A tryptophan set among leucines near the C-terminus marked the binding site on the target, a DUF6891 domain-containing protein from the Erythrobacter/Porphyrobacter group. A 73-residue, three-helix minibinder was varied against it, with each variant built on and compared with the current lead. All structures and effects on binding came from computation, and none from experiment.

Target sequence: MEDDFDALAYYRETVSVMIAGGFFNEDDLETYIADMAFDPEGAPHANAVRDHARAAMETKRKAEAGWPAVTDWDRLARAFDALEAGGILALHNAGMSTSDAHGDAWDLINRDPKGAWRGFAFYHGQDVERAVAGDSLFIGFDAVVEGAEAKRAIGAAIVAALTAEGFAPNWNGDPETRLDVPGITWQKRTDWVRPSGPPAAVGNGLWRRLLG

Starting binder: MTFDDLREALYERFSSRFDDEDGPFFQRILNRFINRLEARGFSADDFDDDLDELFALFRRFYRFFWRYFLRRR

In silico complex, binder last:
Amino acid sequence: MEDDFDALAYYRETVSVMIAGGFFNEDDLETYIADMAFDPEGAPHANAVRDHARAAMETKRKAEAGWPAVTDWDRLARAFDALEAGGILALHNAGMSTSDAHGDAWDLINRDPKGAWRGFAFYHGQDVERAVAGDSLFIGFDAVVEGAEAKRAIGAAIVAALTAEGFAPNWNGDPETRLDVPGITWQKRTDWVRPSGPPAAVGNGLWRRLLG
Amino acid sequence: MTFDDLREALYERFSSRFDDEDGPFFQRILNRFINRLEARGFSADDFDDDLDELFALFRRFYRFFWRYFLRRR
Repeated sequence: MEDDFDALAYYRETVSVMIAGGFFNEDDLETYIADMAFDPEGAPHANAVRDHARAAMETKRKAEAGWPAVTDWDRLARAFDALEAGGILALHNAGMSTSDAHGDAWDLINRDPKGAWRGFAFYHGQDVERAVAGDSLFIGFDAVVEGAEAKRAIGAAIVAALTAEGFAPNWNGDPETRLDVPGITWQKRTDWVRPSGPPAAVGNGLWRRLLG
Repeated sequence: MTFDDLREALYERFSSRFDDEDGPFFQRILNRFINRLEARGFSADDFDDDLDELFALFRRFYRFFWRYFLRRR
């Protein structure tokens, strides 16, 4: 019975996943909850979802103190930094799907033609959700120059960067298949004190009018 | 511009972010967005001078409701 959509459960699950991934601080969650209050199905639940999010953030913050000083995520970030030093744009948590992430990567490359990017690598929000749950982290990629050879070179560079950081990535060498990092322990510390991400491209007024 | 013009612009800008062979998911998201613009009293002319605002608004919309639309596929 889809008429019985459980908005409280949906929004609680969503903020729990956001918190566990480590990309969203307290201000980001408050923005999300404020936005959900303009959804008529979510509005009655905003306070309950906020209480849930605050408890989950407190639990996450405490758990972080017990993590290794250098986590698997820190080594992943080092690999991504190495890719960028080699001319491969490397995006963490890009969009919500492979096709969505490709769009973000091309938008950035097309707006920086002097960046001399030869390709890009990414994982998106659903990849983070699966990795938090204990599954492999999947990494997509593409080359700026068309053709299977250029795309294979990007995939090979990603394998090399991950291997240098102690990972054992799986990839069959096919430029059309994503590679994965099995056994990753997803421990990304949230930046609790950093300002929220860049200002929204669309003003809150238009967004609130759309939802309100 | 008309709402059909906005729909065409969004389709051209974002169709590559969704699988081309299975258009029903993207069309459902696009239809819901356009219908909500109309329901909230937007004029299609509100975006005549700035399609970038329309694009940013749509991107925020489908990412905000991503799991909702995925669940109702």

In the starting model, binder helices 2 and 3 covered target L206, W207, L210 and L211. Binder R13, R17 and R63 faced an acidic patch formed by target D100, D104 and D107, and the end of helix 3 reached target F5 and Y10.

The first swap, D46S, replaced a binder loop aspartate that formed a salt bridge with target R209. It was predicted to be neutral and was not kept. The serine had no lasting partner, suggesting that this ion pair contributed little.

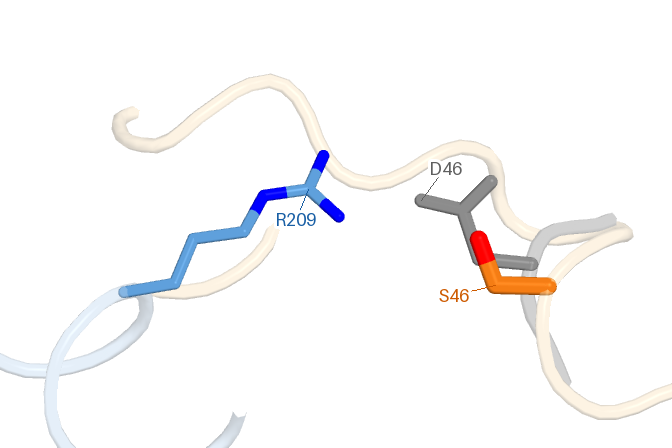
D46S beside target R209, with the old side chain gray, the new one orange and the target blue. Each close-up shows one of several predicted models, with close polar atoms joined by dashes; only those that persist from model to model count as bonds in the text.

R17N in helix 1 and R63F in helix 3 removed arginines that both paired with target D100 and D104, the first also with D107. The variant underperformed in silico. The binder shifted, placing N17 against target T98 and S99, and F63 against target M18, F24 and M96. Lost charge complementarity was a likely cause.

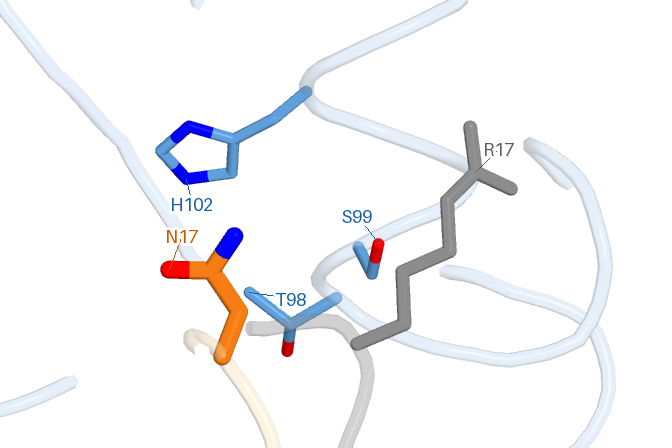
R17N near target T98, S99 and H102, with the old binder superposed on the new pose.

Y68L and L70R altered the end of helix 3 and the following loop, where the tyrosine touched target F5 and Y10 and the leucine grazed target Q126. The pair was predicted to improve binding and became the current lead. Binder L68 rested against target Y10 and D39, R70 formed a salt bridge with target E129, and binder F61 and F64 gained contact with target F38. Either the ion pair or the repacking could have been responsible.

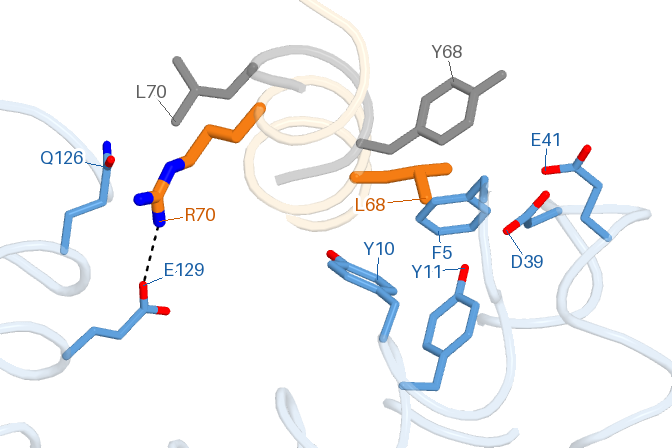
Y68L and L70R among target F5, Y10, D39, Q126 and E129.

F65L and R71F changed a helix 3 phenylalanine lying against target F38 and a tail arginine touching target Y10. This variant was expected to be a much weaker binder. It could not be placed reliably on the target, so contacts offered no explanation.

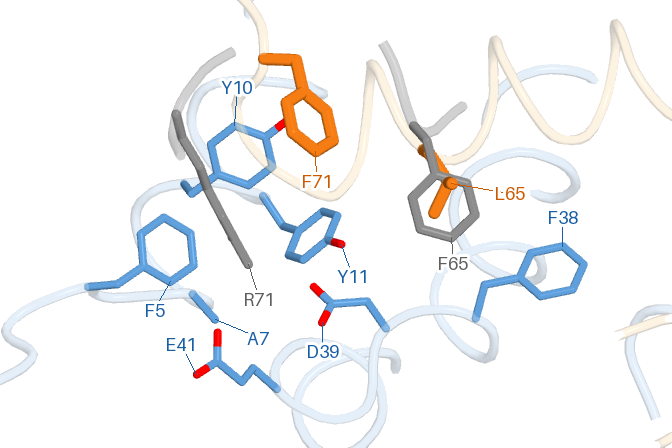
F65L and R71F superposed on the earlier pose, near target Y10 and F38.

R17Y and R63H exchanged the arginines paired with target D100 and D104 for polar rings. Together they were predicted to impair binding severely. Binder Y17 hydrogen-bonded to target D107, and H63 to target D100, but largely uncharged donors probably made poor substitutes for cations beside clustered carboxylates.

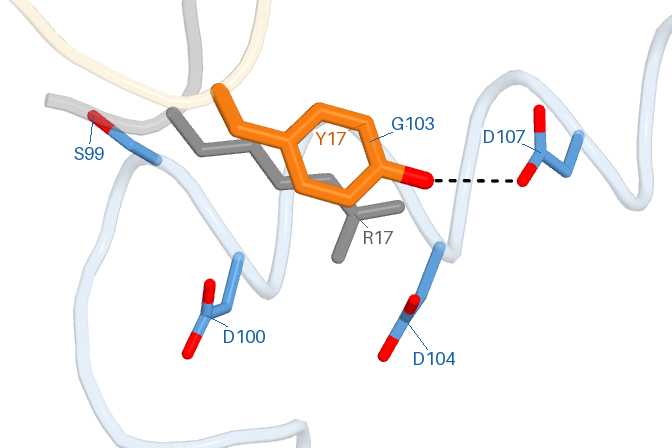
R17Y beside target S99, D100, G103, D104 and D107.

R60D reversed the charge of a helix 3 residue that paired with target D35 and leaned on target W207. The swap was predicted to be strongly deleterious. The aspartate touched target P199 and W207 but lost the salt bridge, and an acid near target D35 may have been repelled.

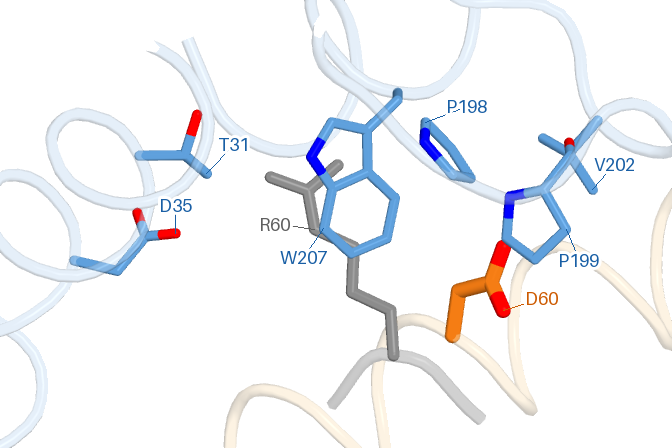
R60D with target D35, P199 and W207.

F65V replaced the helix 3 ring that met target F38. In silico, the variant underperformed by a wide margin. Valine made no persistent contact, and binder F61 also lost touch with target F38. A short, β-branched side chain probably could not span the gap, and is generally less suited to a helix.

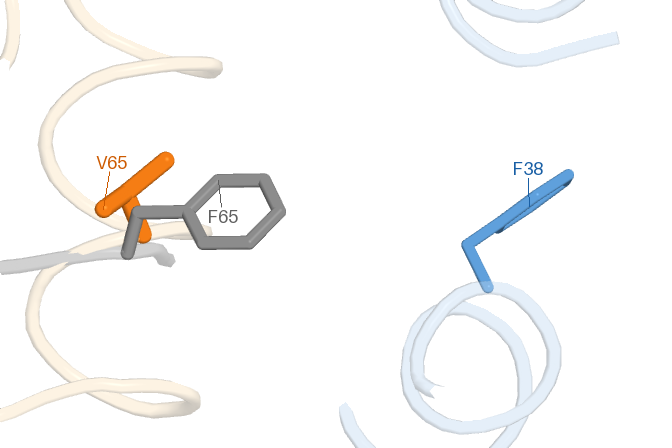
F65V opposite target F38.

R59K changed a helix 3 arginine that only brushed target D107. It was predicted to boost binding and was carried forward. The lysine formed a salt bridge with target D104. Since the charge was unchanged, the benefit probably came from placing it better against the acidic patch.

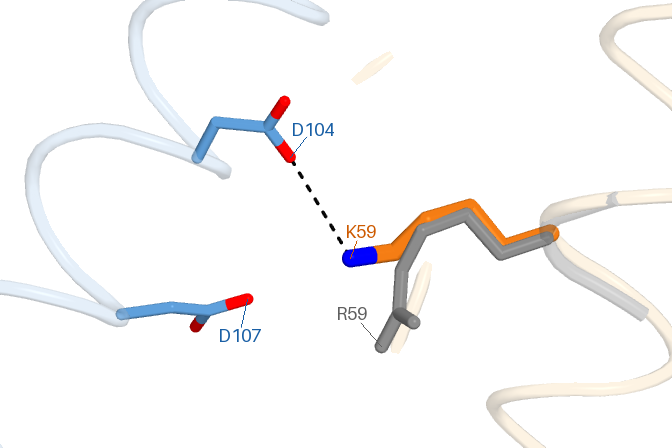
R59K with target D104 and D107.

F61Y and R63D were combined in helix 3, where the phenylalanine contacted target F38 and W207, and the arginine target M96, D100 and D104. Binding was predicted to diminish sharply. Binder Y61 lay against target W207, L210 and L211, while D63 sat close to the like charge of target D100. Both a hydroxyl in nonpolar surroundings and repulsion were plausible costs, which this variant could not separate.

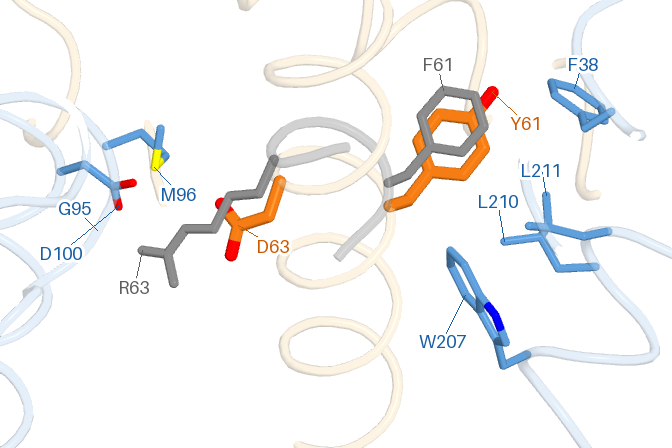
F61Y and R63D among target F38, M96, D100, W207, L210 and L211.

R32V and R36P lay in helix 2. Binder R32 skimmed target F38, whereas R36 touched target F38 and L210 and hydrogen-bonded to the backbone of L210 and L211. The pair was predicted to leave binding about the same, and the current lead stood. Neither new residue engaged the target steadily, although a new hydrogen bond from binder R40 to the target L210 backbone may have compensated.

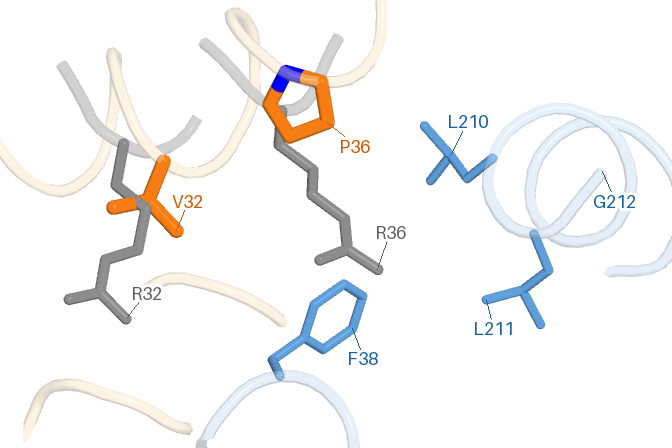
R32V and R36P near target F38, L210, L211 and G212.

R63D was next made alone, removing the arginine that lay on target M96 and paired with D100 and D104. A weaker binder was expected. The aspartate again approached target D100, probably trading attraction for repulsion, and a new salt bridge from binder K59 to that residue did not make up the loss.

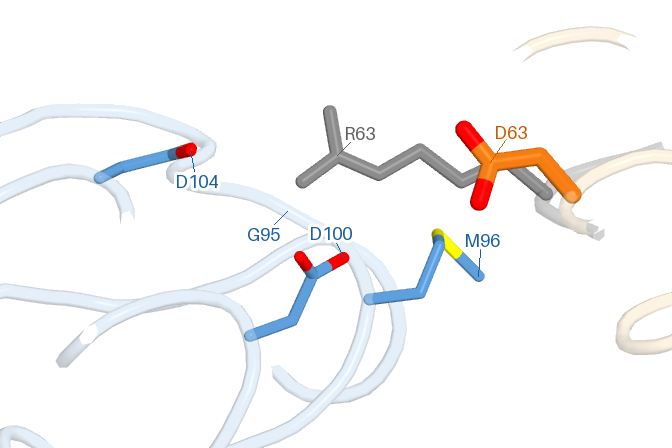
R63D beside target M96, D100 and D104.

F65Q and L68F changed helix 3 residues that touched target F38 and target F5, Y10 and D39, respectively. The combination was predicted to be highly deleterious. Glutamine found no stable partner, and the binder moved, with F68 settling among target Y11, T14, V15, M18, Y32 and M36. This packing apparently failed to offset losses that included the hydrogen bonds of binder R36.

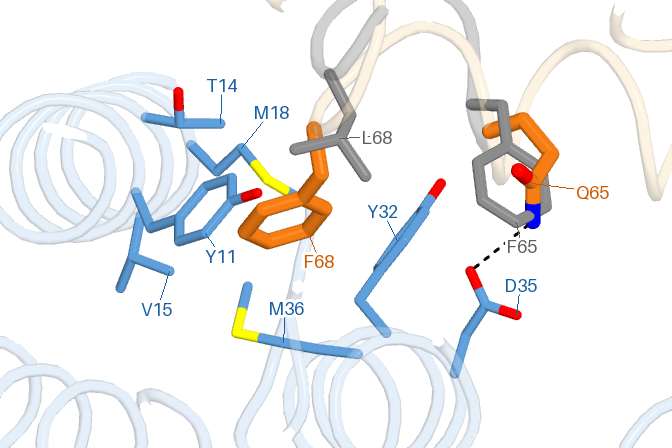
F65Q and L68F near target Y11, M18, Y32 and M36, with the old binder superposed on the new pose.

F61Y alone added a hydroxyl to the ring touching target F38 and W207. It was predicted to impair binding greatly. The tyrosine lost target F38 and lay against W207, L210 and L211, where shielding a polar group from water was probably costly. This swap could thus have explained much of the earlier result with R63D.

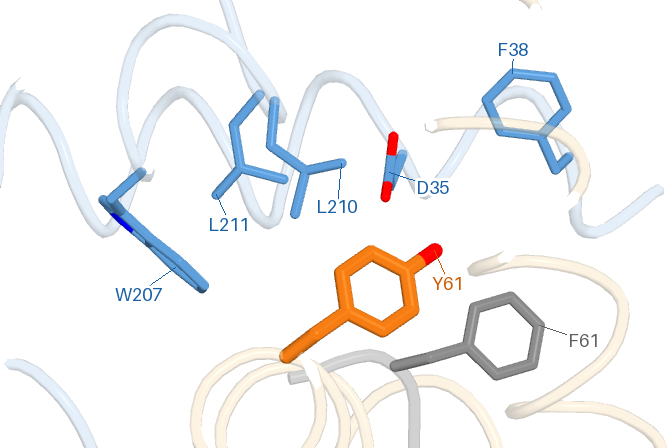
F61Y among target F38, W207, L210 and L211.

R13Y and L68T replaced a helix 1 arginine paired with target D107 and the leucine against target F5, Y10 and D39. The variant markedly underperformed in silico. Binder Y13 scarcely reached target D107, while T68 touched target Y11 and hydrogen-bonded to Y32. The lost salt bridge, the reduced nonpolar surface or both may have mattered.

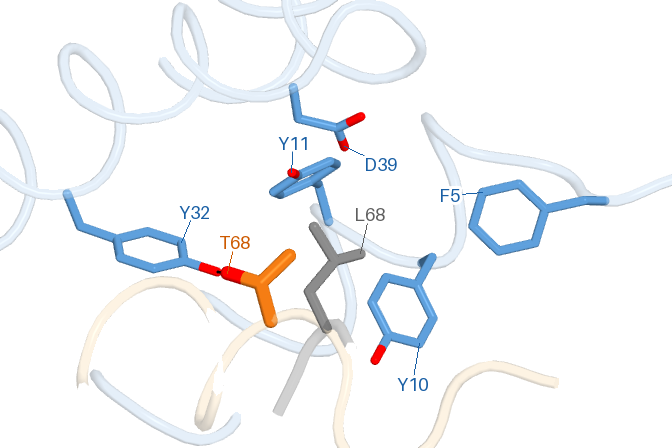
L68T with target F5, Y10, Y11, Y32 and D39.

F18S and L68V altered a loop phenylalanine in marginal contact with target S99 and the same helix 3 leucine. The result was expected to be a far weaker binder. Serine made no sustained contact, valine retained only target D39, and binder R17 lost its hold on target G103 and D107. The interface may have loosened in both regions.

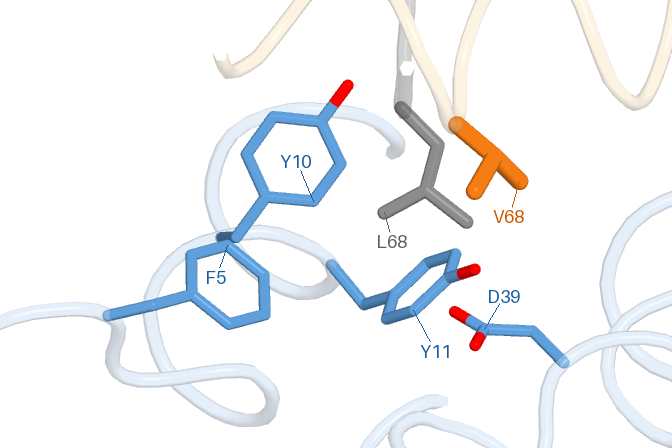
L68V with target F5, Y10, Y11 and D39.

R63F, now by itself, replaced the arginine contacting target M96, D100 and D104. It was predicted to diminish binding substantially. The ring lay against target M96 and D100, suggesting that bulk could not replace positive charge here. The contacts did not establish why the loss had been milder alongside R17N, on the starting design.

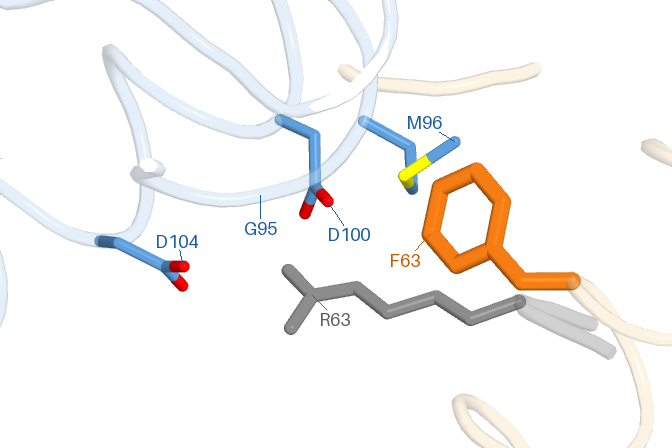
R63F beside target M96, D100 and D104.

F64L trimmed a helix 3 residue lodged against target Y32, D35, M36 and F38. The variant outperformed the current lead in silico and replaced it. Leucine kept target Y32 and D35 and reached W207, while binder R60 exchanged its salt bridge to target D35 for a hydrogen bond to N204. The smaller hydrophobic side chain may have fitted better between the target's aromatic rings.

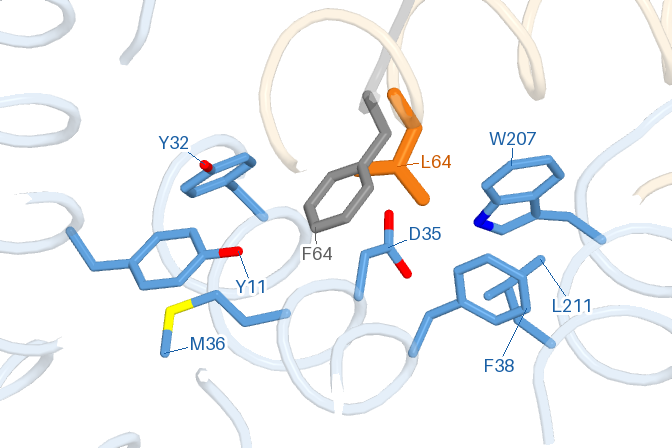
F64L among target Y32, D35, M36, F38 and W207.

L37M and R60P changed a helix 2 leucine on target L210 and the helix 3 arginine that contacted target N204 and W207, near R208. The pair was predicted to be deleterious and was dropped. Methionine only grazed target L210, and proline touched target P199 and W207. Looser packing or distortion of helix 3 by proline could have contributed.

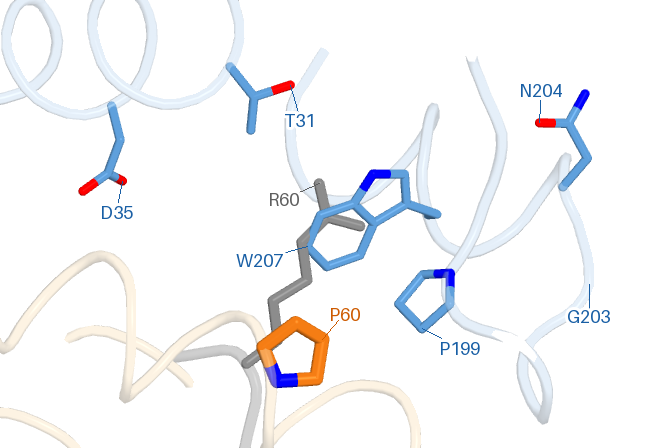
R60P near target D35, P199, N204 and W207.

The best design carried R59K, F64L, Y68L and L70R, and was expected to be a much stronger binder than the start, with a confidently modelled interface.

Final binder: MTFDDLREALYERFSSRFDDEDGPFFQRILNRFINRLEARGFSADDFDDDLDELFALFKRFYRLFWRLFRRRR

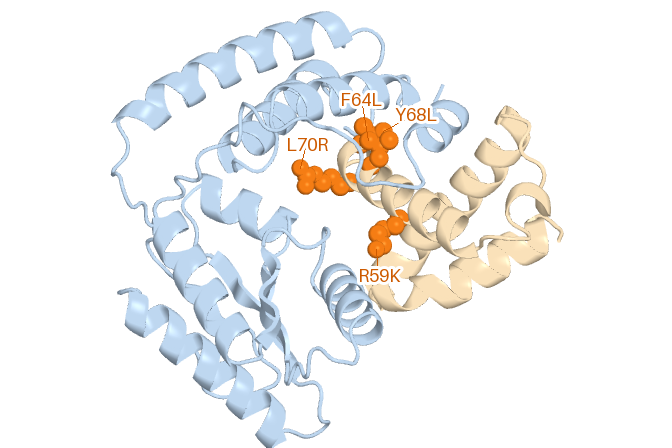
The final complex, with the target pale blue, the binder pale orange and the changed side chains as orange spheres.

Overall, the predictions favored positive charge opposite target D100, D104 and D107, supplied by binder R13, R17, K59 and R63. Single swaps supported lysine at 59 and arginine at 63, whereas R13 and R17 were changed only in pairs. Against target Y32, F38, W207 and L210, they favored a nonpolar face on helix 3, with phenylalanine at 61 and 65 and leucine at 64, flanked by arginine at 60. Leucine at 68, which ended among target Y11, Y32, M36 and F38, was favored jointly with arginine at 70, opposite target E129. Binder positions 32, 36 and 46 tolerated the swaps tried. The models argued against acids at 60 or 63, uncharged replacements for the arginines facing the acidic patch, a hydroxyl on the ring at 61 and a small side chain at 65.